# Nanobody variants against a DUF1643 domain

A histidine sits on a helix of the target, a DUF1643 domain-containing protein from Cyanophyceae, between acidic residues and a run of hydrophobic ones. The starting nanobody covers this helix and reaches onto the neighboring strands.

Target sequence: MPYKQRLYPWVLVRLLPKMQGVTVAQYRSRSDADGHLCILRRLMPNAQFVVMFNPGLPPEYQQNSR

Starting nanobody: EVQLVESGGGLVQPGRSLTLSCAASGFSVSTNVMTWYRQAPGKQRELVAFILPRLIDYADSVKGRFTISRDNAKNSIYLQMNSLRPEDTALYYCAAYGLKGPGEPDYVVYWGQGTQVTVSS

Computed backbone of the complex, before any changes:
Amino acid sequence: MPYKQRLYPWVLVRLLPKMQGVTVAQYRSRSDADGHLCILRRLMPNAQFVVMFNPGLPPEYQQNSR
Amino acid sequence: EVQLVESGGGLVQPGRSLTLSCAASGFSVSTNVMTWYRQAPGKQRELVAFILPRLIDYADSVKGRFTISRDNAKNSIYLQMNSLRPEDTALYYCAAYGLKGPGEPDYVVYWGQGTQVTVSS
């Protein structure tokens, strides 16, 4: 896996209608992602946000396996 | 120390435009949550807009009329307010949300002093 993906594996995603999701930020730690999640839920109480663990970036980031 | 300084408020006629500025120090606007709030006399403070690296959103009452933006080189955010209405009259605040660090999922809110916008004939 790409090195950068392992450094920032926590992803904050906004859920949109029709099962769409948009990445709004990435983090090194779950604590930081959860902090921004708390902020966003206060700022947009009618929107849906989730924190996801995503150790991989898009497939085009396959560099120097091993 | 975090400091936020708003400017650009004033008295304008309905239908006109204003641009508010918020200059930040001690806090990076480029990677964190920055917001505009407003408070009319006798009312509770309400969210107007906020910005993250890949997310911008607005209160329904200002969508299509207001635009938040960021200038990373000046460590500043802006609020462009078009088609102003008397109900937009308020003290406008810039606010910054700071994270407390690992193991502390809470946040701290830093406030500016506010800049007055008055929309009146």
């Amino acid at each position: 896996m790409p090195y950068k993906q392992r450094l920032y594996p926590w992803v904050l995603v906004r859920l949109l209608p029709k099962m769409q999701g948009v990445t709004v930020a990435q983090y090194r730690s779950r604590s930081d992602a959860d902090g921004h999640l708390c902020i966003l839920r206060r700022l947009m109480p009618n929107a849906q946000f989730v924190v996801m663990f995503n150790p991989g970036l898009p497939p085009e980031y396959q560099q120097n396996s091993r | 120390e975090v400091q936020l300084v708003e400017s650009g408020g004033g008295l304008v006629q309905p239908g006109r435009s204003l641009t508010l500025s918020c200059a930040a120090s001690g806090f990076s606007v480029s990677t964190n949550v920055m917001t505009w709030y407003r408070q009319a006399p006798g009312k509770q403070r309400e969210l107007v807009a906020f910005i993250l690296p890949r997310l911008i959103d607005y209160a329904d009452s200002v969508k299509g009329r207001f635009t938040i933006s960021r200038d990373n080189a000046k460590n500043s955010i802006y609020l462009q307010m078009n088609s102003l209405r008397p109900e937009d009259t308020a003290l406008y605040y810039c606010a910054a949300y700071g994270l407390k660090g690992p193991g502390e999922p809470d946040y701290v809110v830093y406030w500016g002093q506010g800049t007055q916008v008055t929309v009146s004939s």

All structures and changes in binding here are computed, not measured. Numbering is sequential along each chain, not by an antibody scheme, and residues belong to the nanobody unless marked as the target's. Each variant is compared with its parent, the best design so far.

## 1. L99->Y/P105->Q

In CDR3, L99 rests against target D32, G35 and H36, while P105 grazes target S31, D34, G35 and C38. The pair is predicted to be damaging and is dropped. The variant cannot be placed reliably on the target, so contacts cannot explain the loss.

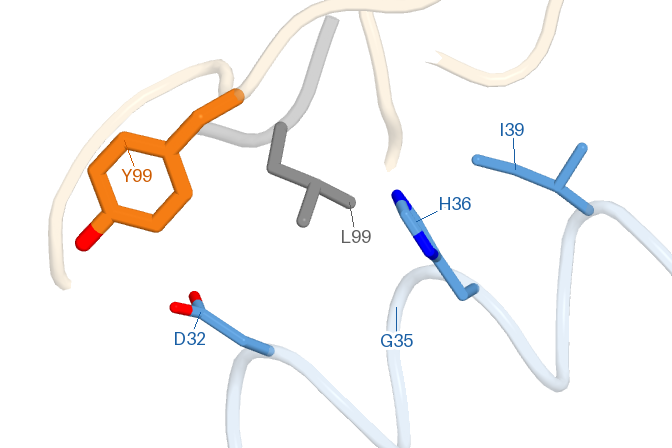
L99->Y laid onto the parent's pose, with the old side chain gray, the new one orange, and target D32, G35, H36 and I39 blue. Each close-up shows one of several predicted models, with close polar atoms joined by dashes; only those that persist from model to model count as bonds in the text.

## 2. F50->W/R54->A

In CDR2, F50 covers target L40, L43 and M44, and R54 lies against target T23 and V24. Computed binding goes down, and the parent stays. No dependable model of the complex emerges. Tryptophan may be too bulky for this hydrophobic patch, though neither mutation is tested alone.

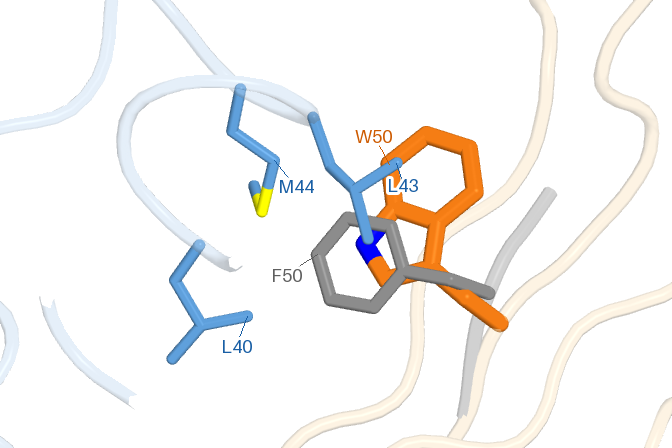
F50->W beside target L40, L43 and M44.

## 3. D57->E/E104->S

D57 in CDR2 contacts target M44, and E104 in CDR3 brushes target S31. This variant is predicted to bind more tightly and becomes the parent. E57 keeps the methionine contact and adds a salt bridge to target R14, while S104 stays peripheral. Glutamate's extra methylene plausibly brings its charge within reach, but removing an acid near target D32 and D34 could also help.

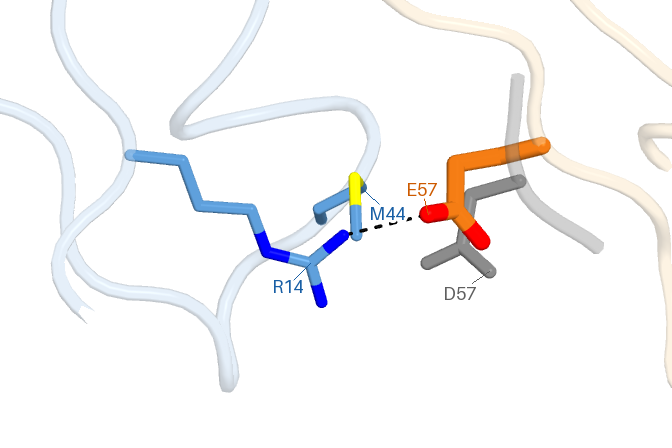
D57->E with target R14 and M44.

## 4. P53->G

P53 in CDR2 sits against target A25. Predicted affinity is higher with glycine, which is carried forward. G53 only skims target V24 and A25, but L52 gains target H36; R54 loses its packing against target T23, and Y107 against target C38. Removing the rigid proline probably lets the loop settle differently.

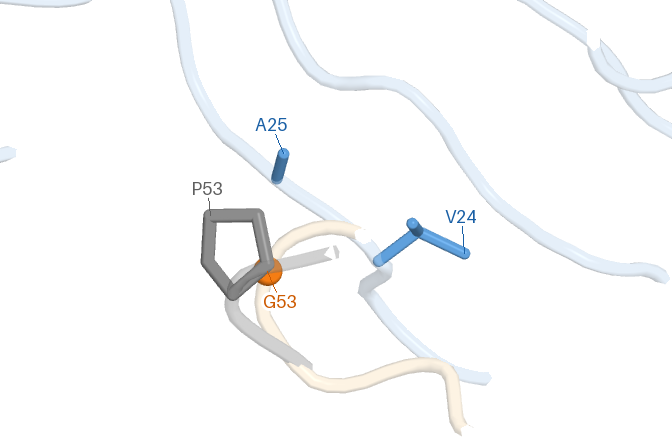
P53->G near target V24 and A25.

## 5. T31->N/G103->H

T31 in CDR1 has only marginal contact with target H36, as does G103 in CDR3 with target S31. Computed binding is essentially unchanged, so the parent is kept. N31 remains marginal, H103 finds no lasting partner, and Y97 loses target L43. Both positions seem too peripheral for these side chains to add much.

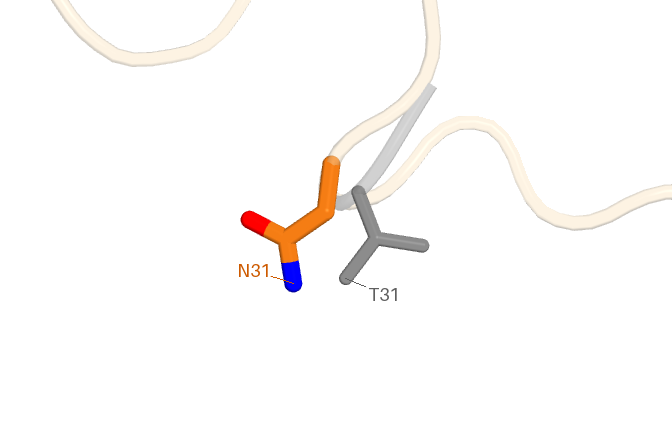
T31->N, with no target residue close enough to draw.

## 6. T31->I/G98->L

T31 grazes target H36, and G98 in CDR3 has no consistent target contact. The combination is predicted to be advantageous and becomes the parent. I31 still only grazes the histidine, and L98 gains no steady partner, so the contacts leave the improvement unexplained.

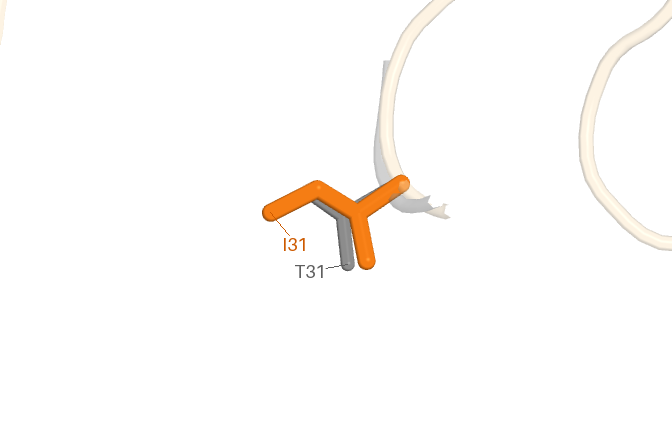
T31->I, with no target residue within drawing range.

## 7. V33->L/G103->S

V33 in CDR1 meets target H36 and I39, and in this parent the G103 backbone hydrogen-bonds to target S31. Predicted affinity holds level, and neither mutation is kept. L33 shifts to target I39, L40 and L43, while S103 lacks the hydrogen bond. New hydrophobic contact may offset what is lost.

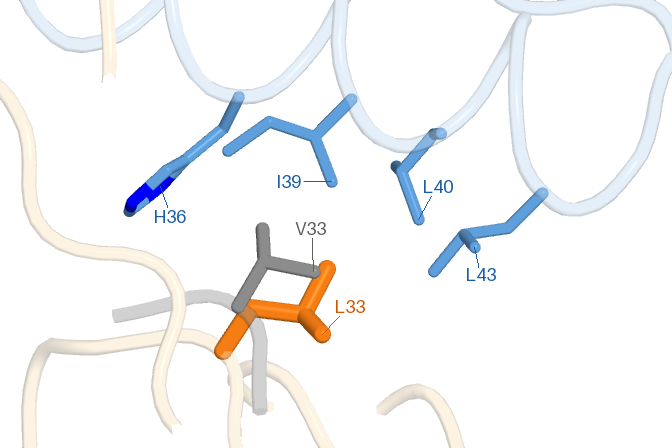
V33->L among target H36, I39, L40 and L43.

## 8. Y107->W

Y107 in CDR3 leans on target I39 and hydrogen-bonds to target R42. Tryptophan is predicted to be tolerated, without gain, so tyrosine stays. W107 spreads over target C38, I39 and R42, apparently trading the hydrogen bond for broader packing.

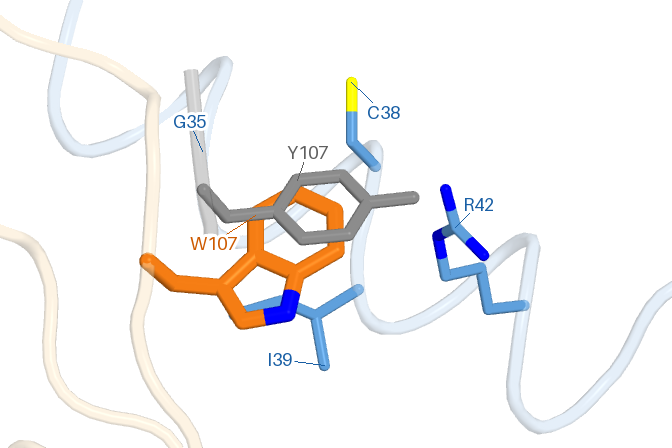
Y107->W with target G35, C38, I39 and R42.

## 9. R54->K/L99->F

R54 forms a backbone-to-backbone hydrogen bond with target V24, and L99 lies on target D32, G35 and H36. Computed binding hardly moves, and the parent stands. Both replacements keep those contacts, although P105 loses target D34. The backbone bond needs no arginine, and the target's small glycine probably leaves room for a phenyl ring.

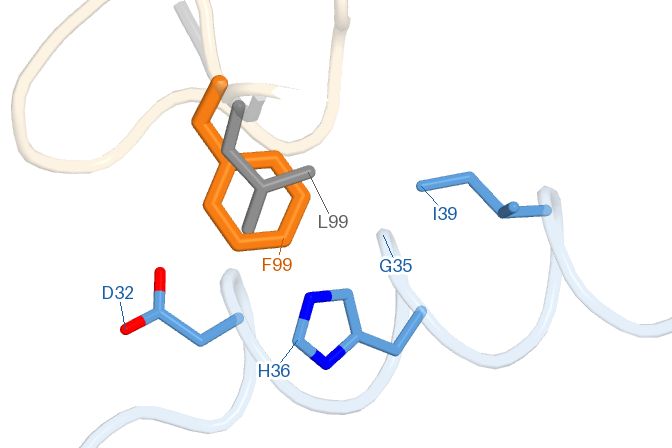
L99->F beside target D32, G35, H36 and I39.

## 10. F50->L/L55->I

F50 contacts target L40, L43 and M44, while L55, also in CDR2, nestles among target V24, L40 and F49. The variant is predicted to bind more weakly and is set aside. L50 loses target M44, and I55 exchanges target L40 and F49 for target R14 and M44. Framework L47 also loses target L43. The new shapes likely fit the surface between helix and strands less well, though either could be responsible.

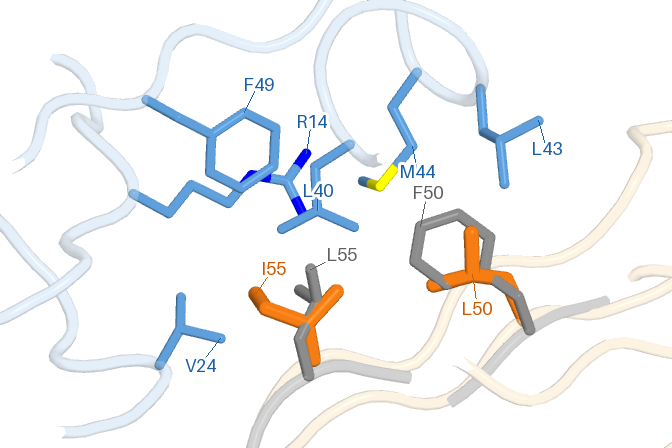
F50->L/L55->I with target R14, V24, L40, L43, M44 and F49.

## 11. V33->Q/Y97->V

V33 touches target H36 and I39, and Y97 in CDR3 shares that isoleucine. Predicted affinity is far lower, and the parent is retained. The modelled placement is too uncertain to assign contacts. A polar amide beside target I39, the loss of an aromatic ring, or both could disrupt the packing.

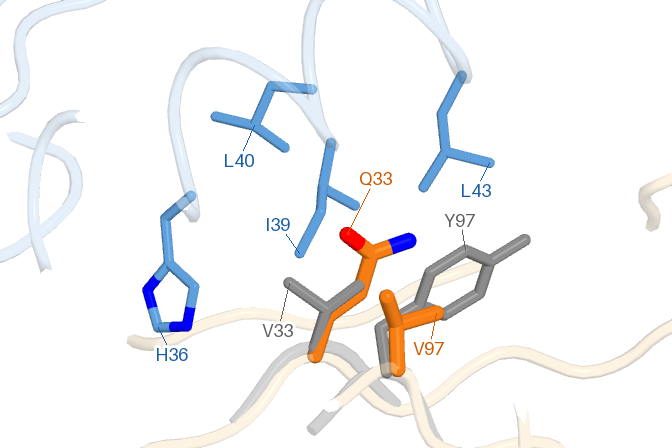
V33->Q/Y97->V laid onto the parent's pose, with target H36, I39, L40 and L43.

## 12. R54->A/P105->S

R54 pairs through its backbone with target V24, and P105 rests on target D34. The mutations are predicted to be tolerated but are not adopted. A54 preserves the backbone bond, which makes W50 the likelier culprit in variant 2, albeit on a different parent. S105 keeps target D34 and hydrogen-bonds to the backbone of target S31, while G103 loses its bond to that serine.

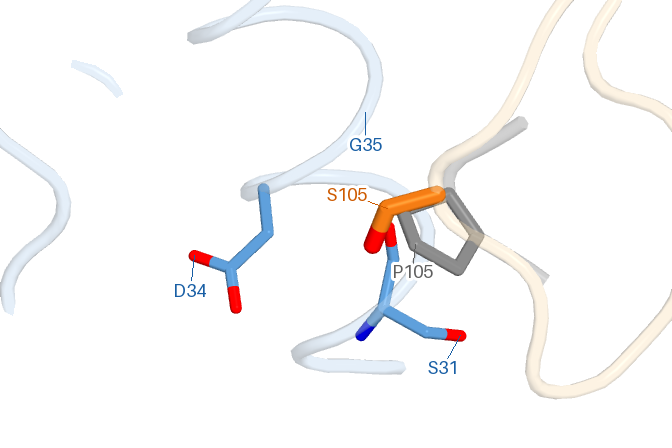
P105->S near target S31, D34 and G35.

## 13. P105->S

P105, which contacts target D34, is now mutated alone. Computed binding stays about the same, and proline is retained. Again S105 bonds to target S31 as G103 lets go, suggesting that one hydrogen bond simply replaces another.

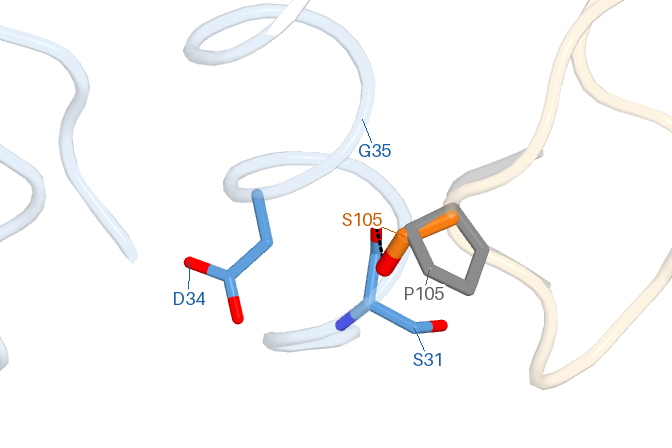
P105->S with target S31, D34 and G35.

## 14. R54->Q/S104->Y

R54 makes its backbone bond to target V24, and S104 lightly touches target S31 and D32. With predicted affinity little changed, the parent stays. Q54 keeps the bond, Y104 lies on target D34 and C38, and I31 reaches target N64 and S65. However, P105 moves from target D34 to target C38, and G103 loses its bond to target S31, so gains and losses may cancel.

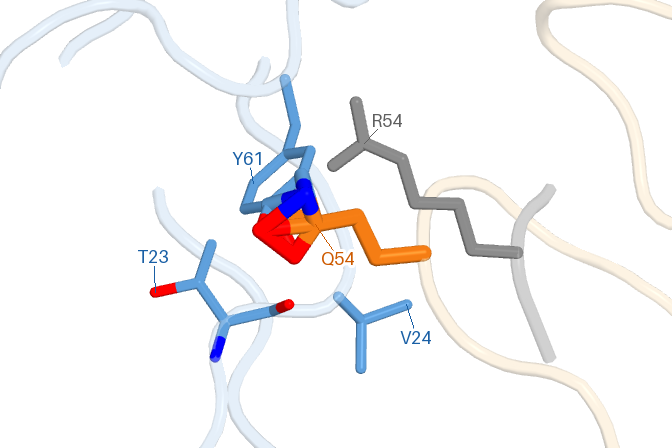
R54->Q beside target T23, V24 and Y61.

## 15. G53->A/L55->I

G53 skims target V24, and L55 contacts target V24, L40 and F49. Computed binding goes down, and the variant is discarded. Both new side chains rest on target V24 alone, and the R54 backbone bond disappears. As in variant 10, isoleucine misses target L40 and F49, suggesting that its β-branched shape fits poorly. Alanine's methyl may also displace the loop.

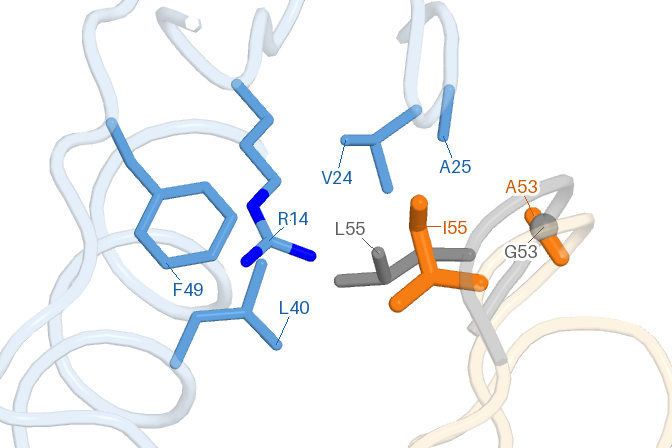
G53->A/L55->I with target R14, V24, A25, L40 and F49.

## 16. V33->L/Y97->V

V33 and Y97 both press on target I39, with V33 also touching target H36. The pair is predicted to be severely damaging and is not kept. V97 still reaches the isoleucine, but L33 contacts only target L43; L47 loses that leucine, and P105 loses target D34. Since L33 is tolerated in variant 7 and both V97 variants fall steeply, losing the tyrosine is the likely cause. Its ring may brace the surrounding interface.

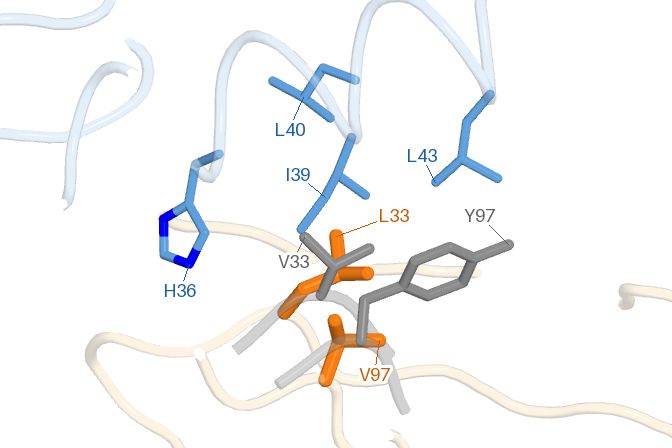
V33->L/Y97->V among target H36, I39, L40 and L43.

## The resulting design

Variant 6 is the best overall and is predicted to bind far more tightly than the start, with a confidently modelled interface. It carries T31->I/P53->G/D57->E/G98->L/E104->S.

Final nanobody: EVQLVESGGGLVQPGRSLTLSCAASGFSVSINVMTWYRQAPGKQRELVAFILGRLIEYADSVKGRFTISRDNAKNSIYLQMNSLRPEDTALYYCAAYLLKGPGSPDYVVYWGQGTQVTVSS

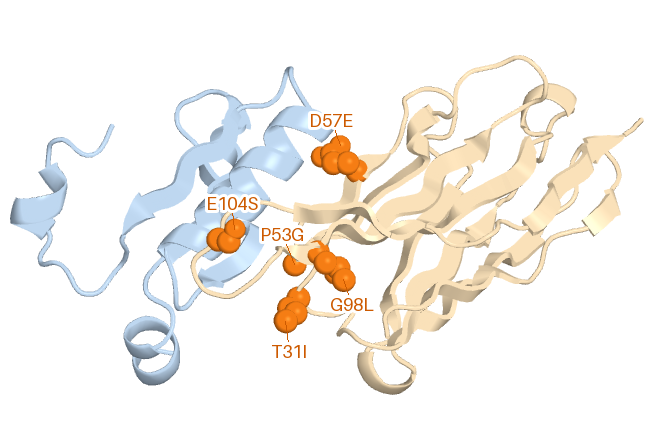
The final complex, with the target pale blue, the nanobody pale orange, and side chains that differ from the start as orange spheres.

## What this target wants

The predictions favor a closely fitted hydrophobic center: phenylalanine at 50 over target L40, L43 and M44, leucines at 52 and 55 between helix and strands, and tyrosine at 97 beside target I39, with valine or leucine at 33. Around it, they favor glycine at 53, the only individually isolated gain, and glutamate at 57 facing target R14. S104, I31 and L98 come from favorable pairs, but their own contributions are unresolved.

Along the helix, position 99 accepts leucine or phenylalanine, and 107 tyrosine or tryptophan. Position 54 bonds through its backbone and takes varied side chains, while new contacts at 104 and 105 bring no predicted gain.

The predictions argue most strongly against valine at 97, then against isoleucine at 55 and resizing F50, although each was tested only in pairs. Glutamine at 33, alanine at 53 and the Y99/Q105 combination also warrant caution.